The target is a DUF4326 domain-containing protein.

Target sequence: MKTRVVNLHVENYDIYIGRSRDGKDITNTRPTDKGWLGNPFTVKEYGRKGAIRKYKEVFYDKIEKDETFRYAVEQLKGKILGCFCKPKACHGDVIVEYLEE

Starting minibinder sequence: QRPQLTLEEAREILDGEMIDLFGPEGGTREEQIAAYREALELAKDNEVARQLIERILRELEAQQ

Predicted complex (target, then binder):
Amino acid sequence: MKTRVVNLHVENYDIYIGRSRDGKDITNTRPTDKGWLGNPFTVKEYGRKGAIRKYKEVFYDKIEKDETFRYAVEQLKGKILGCFCKPKACHGDVIVEYLEE
Amino acid sequence: QRPQLTLEEAREILDGEMIDLFGPEGGTREEQIAAYREALELAKDNEVARQLIERILRELEAQQ
Repeated sequence: MKTRVVNLHVENYDIYIGRSRDGKDITNTRPTDKGWLGNPFTVKEYGRKGAIRKYKEVFYDKIEKDETFRYAVEQLKGKILGCFCKPKACHGDVIVEYLEE
Repeated sequence: QRPQLTLEEAREILDGEMIDLFGPEGGTREEQIAAYREALELAKDNEVARQLIERILRELEAQQ
């Protein structure tokens, strides 16, 4: 089963990939925390493409340097990732690209 | 079928998505209304989230 991103208001999903309620994101969390895959770069500030591009940089840097994060991300292969973004592009597309390469 | 969310779970997700869209400061009132209207239209079989979104929209639209 391919990993994919869905709008969590439309489809069932396995795991939430946005930021936590208290504003945590990929840069300040561990995989056991809510928000551990969240994008710190907002569409409002960076535009949709810019937010995704900046997330890709941080995501791949963390994949490369943090074995615990990399292992946790790899456990998501084949799962349905839930966010608010779809059908628009978002940071979830970066995660799917990594897992399905 | 999709598990029903508790009210607290739905609120946590919706708060997180506003932070995702607009950052910790949040969006303007109009930006939040637009985002919540989109979420409401997309909701399917998520009665708890729908009811919460409708309440939030009512409060935002009633602005004082």

All structures here, and every gain, loss or tie, are computed rather than measured.

## Design 1: P3R, D20E and L42H

In this model, P3R, D20E and L42H appear to leave the binder better at binding the target than the starting design. In the binder's first helix, Asp20 hydrogen-bonds to the backbone of target Arg19; the longer Glu20 rests against Arg19 and hydrogen-bonds to target His91. In the second helix, His42 keeps leucine's contact with target Val10 and adds Asn7, while the binder's loop residue Arg3 finds no stable partner. Binder Leu21, though unchanged, gains backbone hydrogen bonds with target Val43 and Lys44. No single substitution can take the credit, and all three enter the current lead.

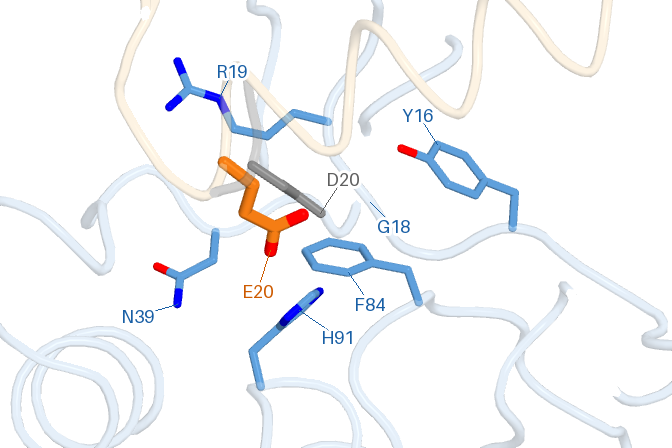
D20E near target Arg19, Phe84 and His91, with the old side chain in gray, the new one in orange and target residues in blue. Here and below, any dashes link polar atoms that lie close in one sampled model; the discussion ignores those that don't recur across predictions.

## Design 2: L5K and E38I

The L5K and E38I variant's predicted engagement with the target likely fades. Lys5, in the binder's opening loop, lies more fully against target Tyr13 than leucine does. In the second helix, however, uncharged Ile38 cannot keep Glu38's salt bridge to target Lys88. Binder Leu21 also loses its backbone bonds to target Val43 and Lys44. These losses plausibly outweigh the gain, and the current lead stands.

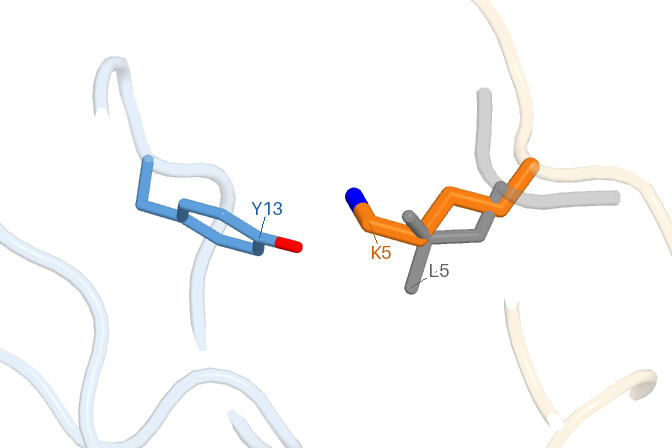
L5K beside target Tyr13.

## Design 3: I19P

Once I19P is made, the modelled interaction with the target is severely undermined. Ile19, in the binder's first helix, nestles against target Arg19, Arg21 and Gly23, whereas the proline variant cannot be placed reliably. Proline lacks a backbone amide hydrogen and restricts backbone geometry, so it may distort the helix just beside binder Glu20. Ile19 stays.

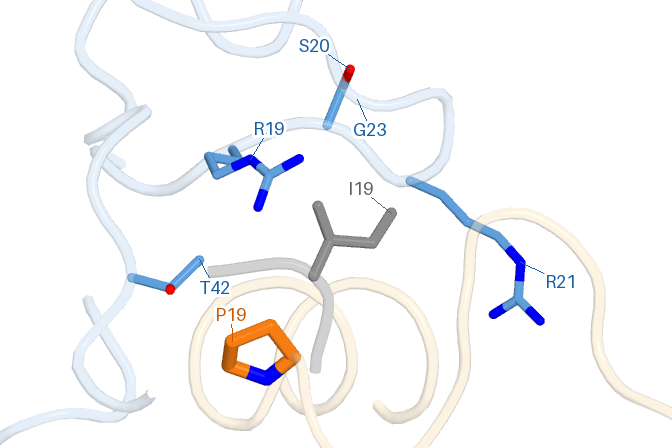
I19P near target Arg19, Ser20, Arg21 and Gly23.

## Design 4: E12D

For the binder carrying E12D, the computed association with the target is on par with the current lead. Glu12, in the first helix, forms a salt bridge with target Lys34, and the shorter Asp12 pairs with both Lys34 and Arg21. Either acid seems to suit this positive patch, and an extra salt bridge need not improve a design. The substitution is not kept.

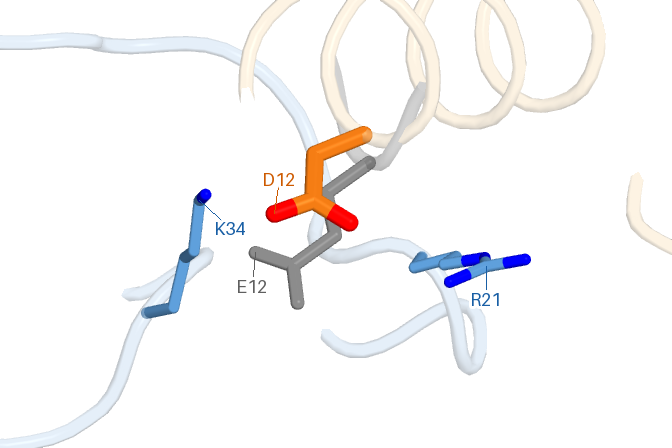
E12D with target Arg21 and Lys34.

## Design 5: E17M

E17M in the binder greatly strengthens predicted binding to the target. Both side chains at this first-helix position lie against target Phe84. Methionine is flexible and nonpolar, so it probably covers the aromatic ring without the cost of drawing a charged group out of water. Binder Glu20 also gains contact with Phe84 and a backbone hydrogen bond with target Val43. Met17 joins the current lead.

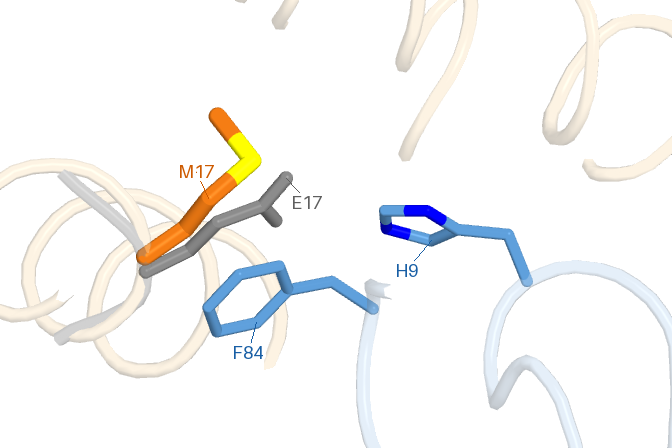
E17M near target His9 and Phe84.

## Design 6: E20D

In this model, E20D appears to leave the binder far worse at binding the target. Binder Glu20 touches target Arg19, Asn39 and Phe84, and hydrogen-bonds to His91 and the backbones of Arg19 and Val43. With Asp20, no dependable arrangement of the complex emerges. The charge is the same and the side chain is one methylene shorter, which suggests that reach matters here. The current lead keeps Glu20.

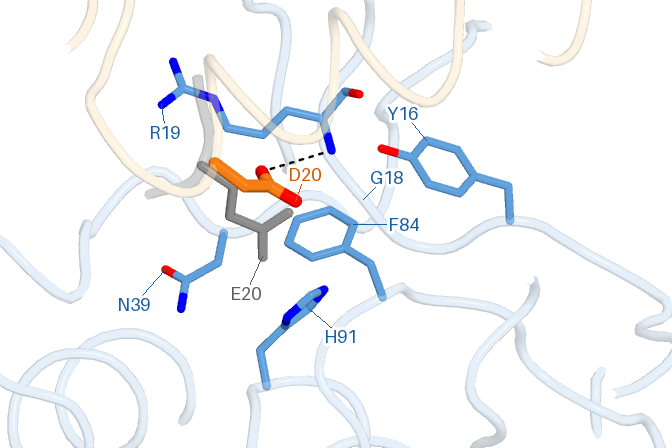
E20D among target Arg19, Asn39, Phe84 and His91.

## Design 7: E8D and E31R

With E8D and E31R, predicted engagement with the target likely fades sharply. In the current lead, Glu8 of the first helix pairs with target Arg21, and Glu31 of the second pairs with target Lys44. The variant's placement is too uncertain to read contacts from. Arg31 would put a positive charge beside a lysine, making repulsion a reasonable suspect, but the shortening of Glu8 may also contribute. Both substitutions are dropped.

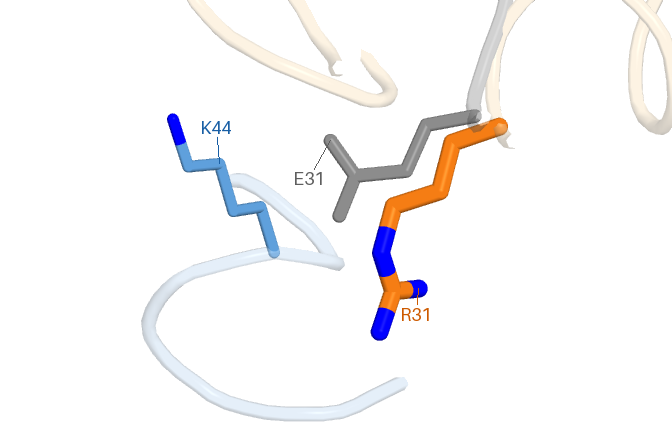
E31R beside target Lys44.

## Design 8: E12D and H42F

Once E12D and H42F are made, the modelled interaction is preserved at about the level of the current lead. Binder Asp12 again pairs with target Arg21 as well as Lys34. Binder Phe42 keeps histidine's contacts with target Asn7 and Val10 and extends to Pro87. This surface seems to accept either ring, though the added contacts bring no clear benefit. The current lead is unchanged.

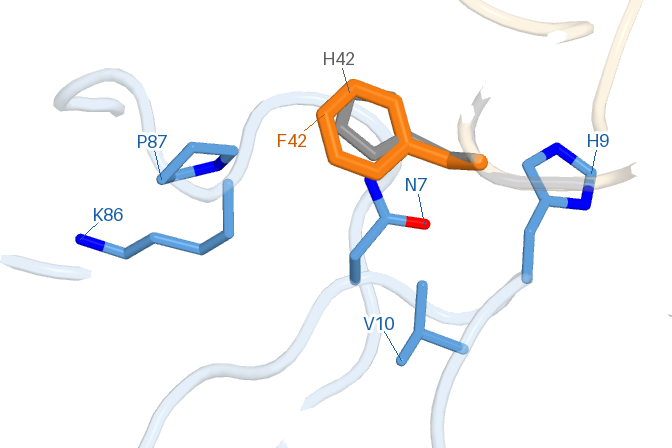
H42F near target Asn7, Val10 and Pro87.

## Design 9: E20D and H42F

For the binder carrying E20D and H42F, the computed association is strongly disfavored relative to the current lead. Binder Phe42 again reaches target Pro87, but Asp20 only grazes target Gly18, Arg19, Thr42 and Phe84. Glutamate's hydrogen bonds disappear, as do binder Leu21's backbone bonds to target Val43 and Lys44. Since E20D is damaging alone and H42F is tolerated in design 8, the shorter acid is the probable cause. Neither is kept.

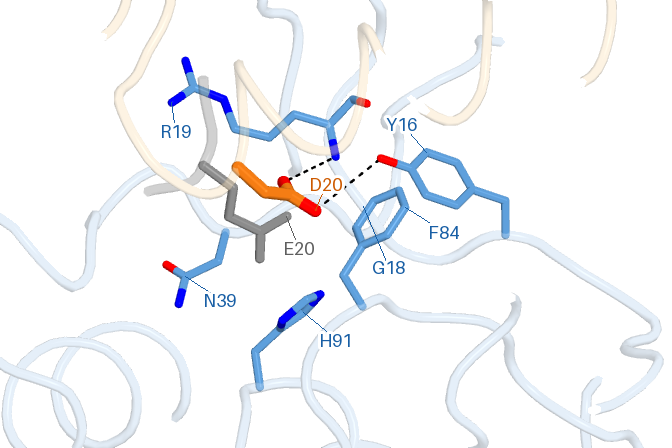
E20D with target Gly18, Arg19, Phe84 and His91.

## Design 10: I13N and E20M

Together, I13N and E20M in the binder's first helix greatly weaken predicted binding. Asn13 trades isoleucine's nonpolar contact with target Leu8 for hydrogen bonds to target Tyr13 and Lys34 and contact with Tyr16 and Phe84. Binder Met20 touches target Cys83 and Phe84 but makes none of glutamate's hydrogen bonds, and binder Leu21 loses its backbone bond to target Val43. The new polar contacts apparently fail to compensate, although the blame cannot be divided between the substitutions. The current lead stands.

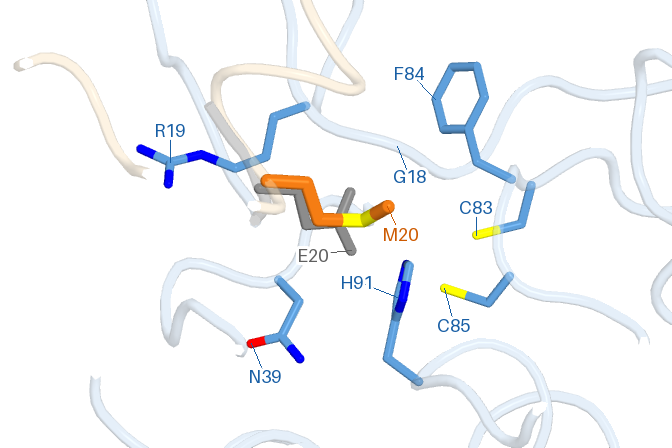
E20M near target Arg19, Cys83, Phe84 and His91.

## Design 11: L21Q

In this model, L21Q appears to leave the binder much worse at binding the target. Leu21, in the first helix, sits against target Val43 and Phe84 while its backbone bonds to those of Val43 and Lys44. Gln21 retains only the bond to Lys44, and binder Glu20 loses touch with target Asn39. A polar amide probably suits this nonpolar patch poorly, leaving the backbone less well supported. Leu21 stays.

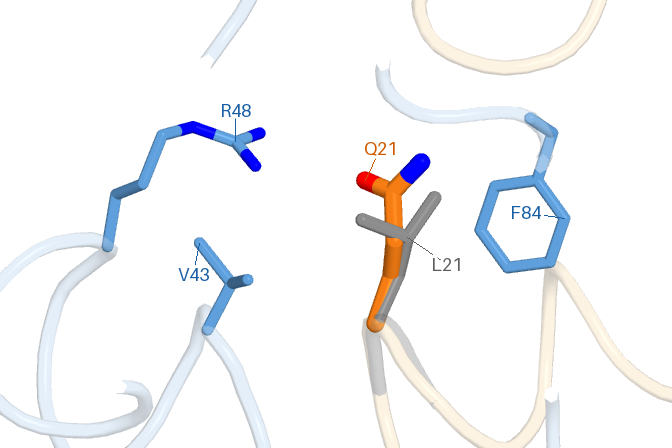
L21Q near target Val43, Arg48 and Phe84.

## Design 12: E20K

The E20K variant's predicted engagement with the target likely falls steeply. No trustworthy complex is obtained, so lysine's contacts are unknown. Its longer, positive side chain cannot accept hydrogen bonds as glutamate does, and would presumably be a poor match for the site around target Arg19 and His91. The current lead retains Glu20.

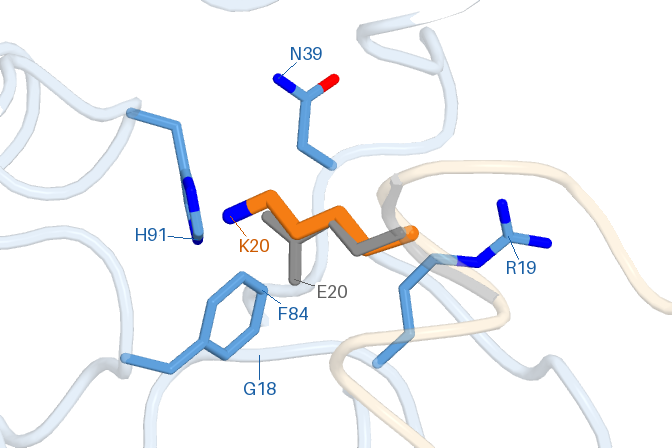
E20K, with the variant laid onto the earlier design's pose, near target Arg19, Asn39, Phe84 and His91.

## Design 13: E47P

Once E47P is made, the modelled interaction is preserved much as in the current lead. Position 47 lies in the binder's third helix, and neither residue makes lasting contact with the target. Proline may be tolerated here, unlike at position 19, because any local distortion falls outside the interface. The substitution is not carried forward.

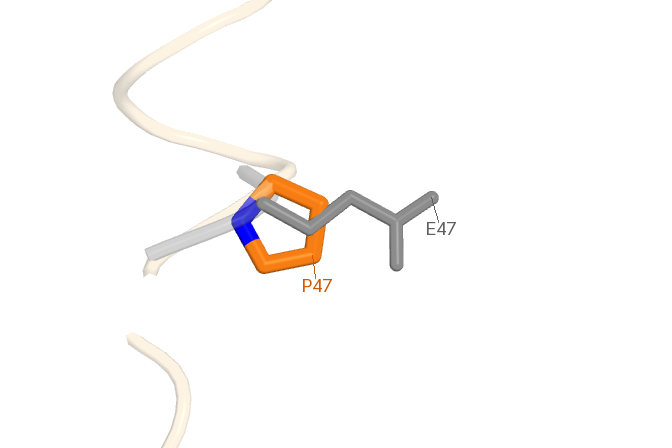
E47P, with no target residue close enough to be drawn.

## Design 14: I19L and Q51K

For the binder carrying I19L and Q51K, the computed association is favored over the current lead. Binder Leu19 keeps isoleucine's contact with target Arg19 but not those with Arg21 and Gly23. Position 51, in the third helix, has no regular target partner before or after. Elsewhere, binder Glu12 settles against target Arg21, and binder Glu20 gains target Gly18 while losing Asn39 and its hydrogen bond to His91. These mixed changes do not clearly explain the improvement. Both substitutions enter the current lead.

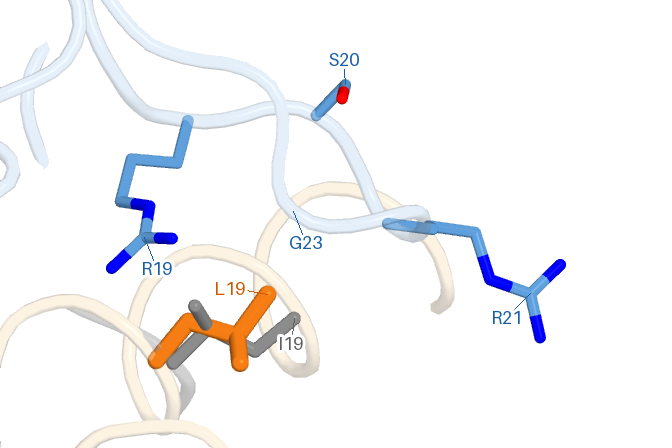
I19L near target Arg19, Ser20, Arg21 and Gly23.

## Design 15: Q1K and L5T

Q1K and L5T in the binder's opening loop leave predicted binding about as it is. Gln1 brushes target Asn12, and Lys1 just as lightly brushes target Tyr13 and Asp14. Binder Thr5 gives up leucine's contact with Tyr13, while binder Asn46 gains a hydrogen bond to the backbone of target His9. These loop positions may contribute little, or the changes may cancel. The current lead stands.

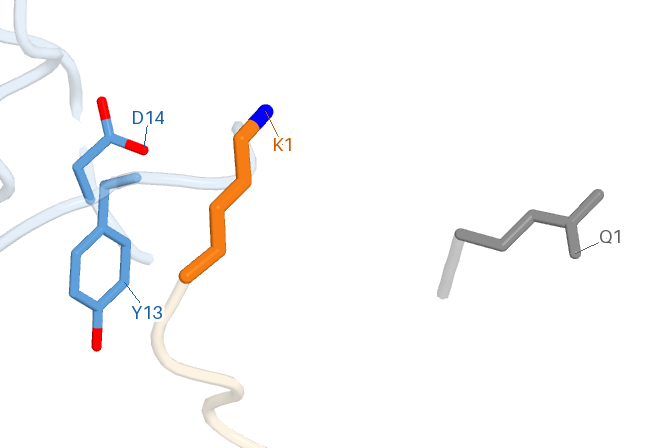
Q1K near target Tyr13 and Asp14, with the old binder laid onto the new pose.

## Design 16: E12F and L21Y

In this model, E12F and L21Y appear to leave the binder worse at binding the target. Binder Phe12 spreads across target Tyr16, Ser20, Arg21 and Lys34 but forfeits the salt bridge to Lys34. Binder Tyr21 retains leucine's backbone bonds and its contacts with target Val43 and Phe84. The lost charge pair could explain the decline, though tyrosine's bulk and hydroxyl might also carry a cost. Neither substitution is kept.

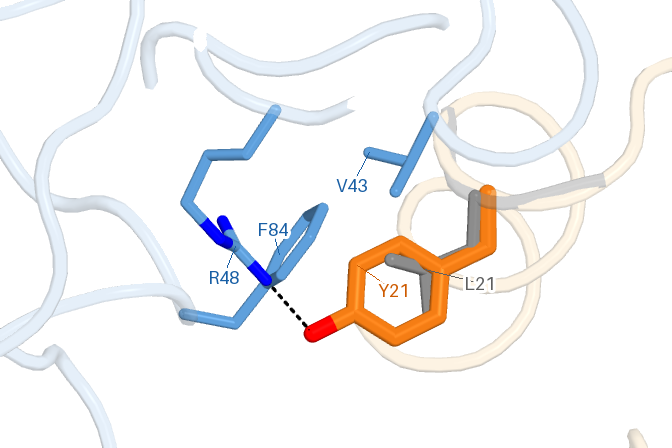
L21Y near target Val43, Arg48 and Phe84.

## Design 17: I13F and M17V

With I13F and M17V, predicted engagement with the target likely fades drastically. In the current lead, Ile13 fits against target Leu8 and Tyr16, and Met17, a helical turn away, covers target Phe84. The variant cannot be positioned with any confidence. Both replacements are nonpolar, so shape is the likelier problem: phenylalanine may crowd its site, while short, branched valine may fail to reach Phe84. Their effects cannot be separated, and both are dropped.

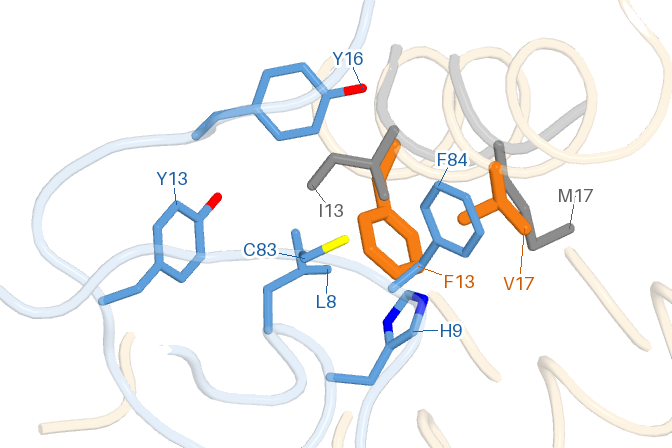
I13F and M17V, with the variant laid onto the earlier design's pose, near target Leu8, Tyr16 and Phe84.

## Design 18: R11E and N46Q

Once R11E and N46Q are made, the modelled interaction with the target is strengthened. Arg11, in the binder's first helix, makes only glancing contact with the like-charged target Arg21, whereas Glu11 forms a salt bridge with it. In a binder loop, the longer Gln46 rests against target His9, which Asn46 scarcely reaches. Better charge matching and added reach may both help, but neither is tested alone. Both substitutions are kept.

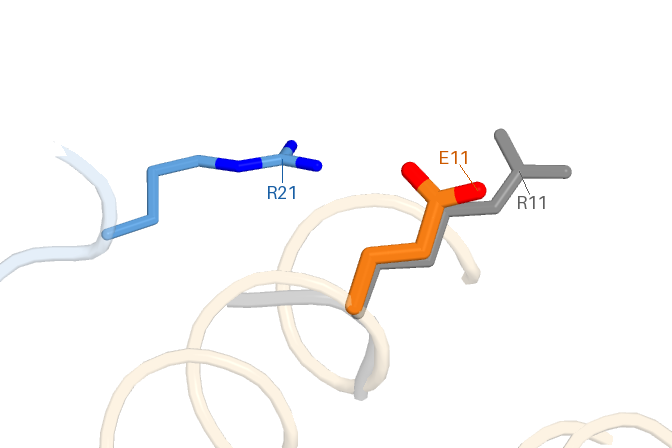
R11E beside target Arg21.

## The final design

Design 18 is the best overall, carrying P3R, R11E, E17M, I19L, D20E, L42H, N46Q and Q51K. It is predicted to bind far better than the starting design, and its interface is modelled with confidence.

Final sequence: QRRQLTLEEAEEILDGMMLELFGPEGGTREEQIAAYREALEHAKDQEVARKLIERILRELEAQQ

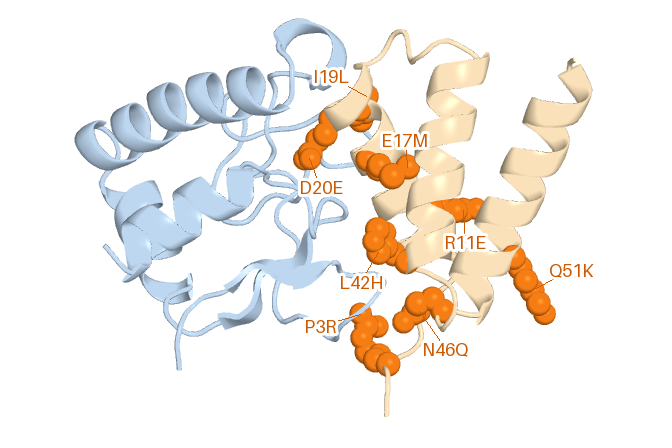
The whole final complex, with the target in pale blue, the binder in pale orange and side chains that differ from the start as orange spheres.

## What this target wants

The predictions favor an interface centered on the binder's first helix. Position 20 is best as glutamate, lying against target Gly18, Arg19 and Phe84 and hydrogen-bonding to the backbones of Arg19 and Val43. Around it they favor well-fitted nonpolar side chains: Met17 against target Phe84, Leu21 against target Val43 and Phe84, Ile13 against target Leu8 and Tyr16, and Leu19 along target Arg19 and Arg21. Binder Leu21 also holds backbone bonds to target Val43 and Lys44, which several poorer designs disrupt.

Beyond this core, the predictions favor acids facing the target's positive residues. Binder Glu11 and Asp15 pair with target Arg21, while binder Glu12, Glu31 and Glu38 pair with target Lys34, Lys44 and Lys88, respectively. Binder position 42 appears to accept histidine or phenylalanine against target Asn7 and Val10.

The predictions argue against shortening or reversing the acid at binder position 20, and against proline at 19, glutamate at 17 or glutamine at 21. Less certainly, because those substitutions come in pairs, they disfavor removing the salt-bridging acids or reshaping the nonpolar side chains at 13 and 17.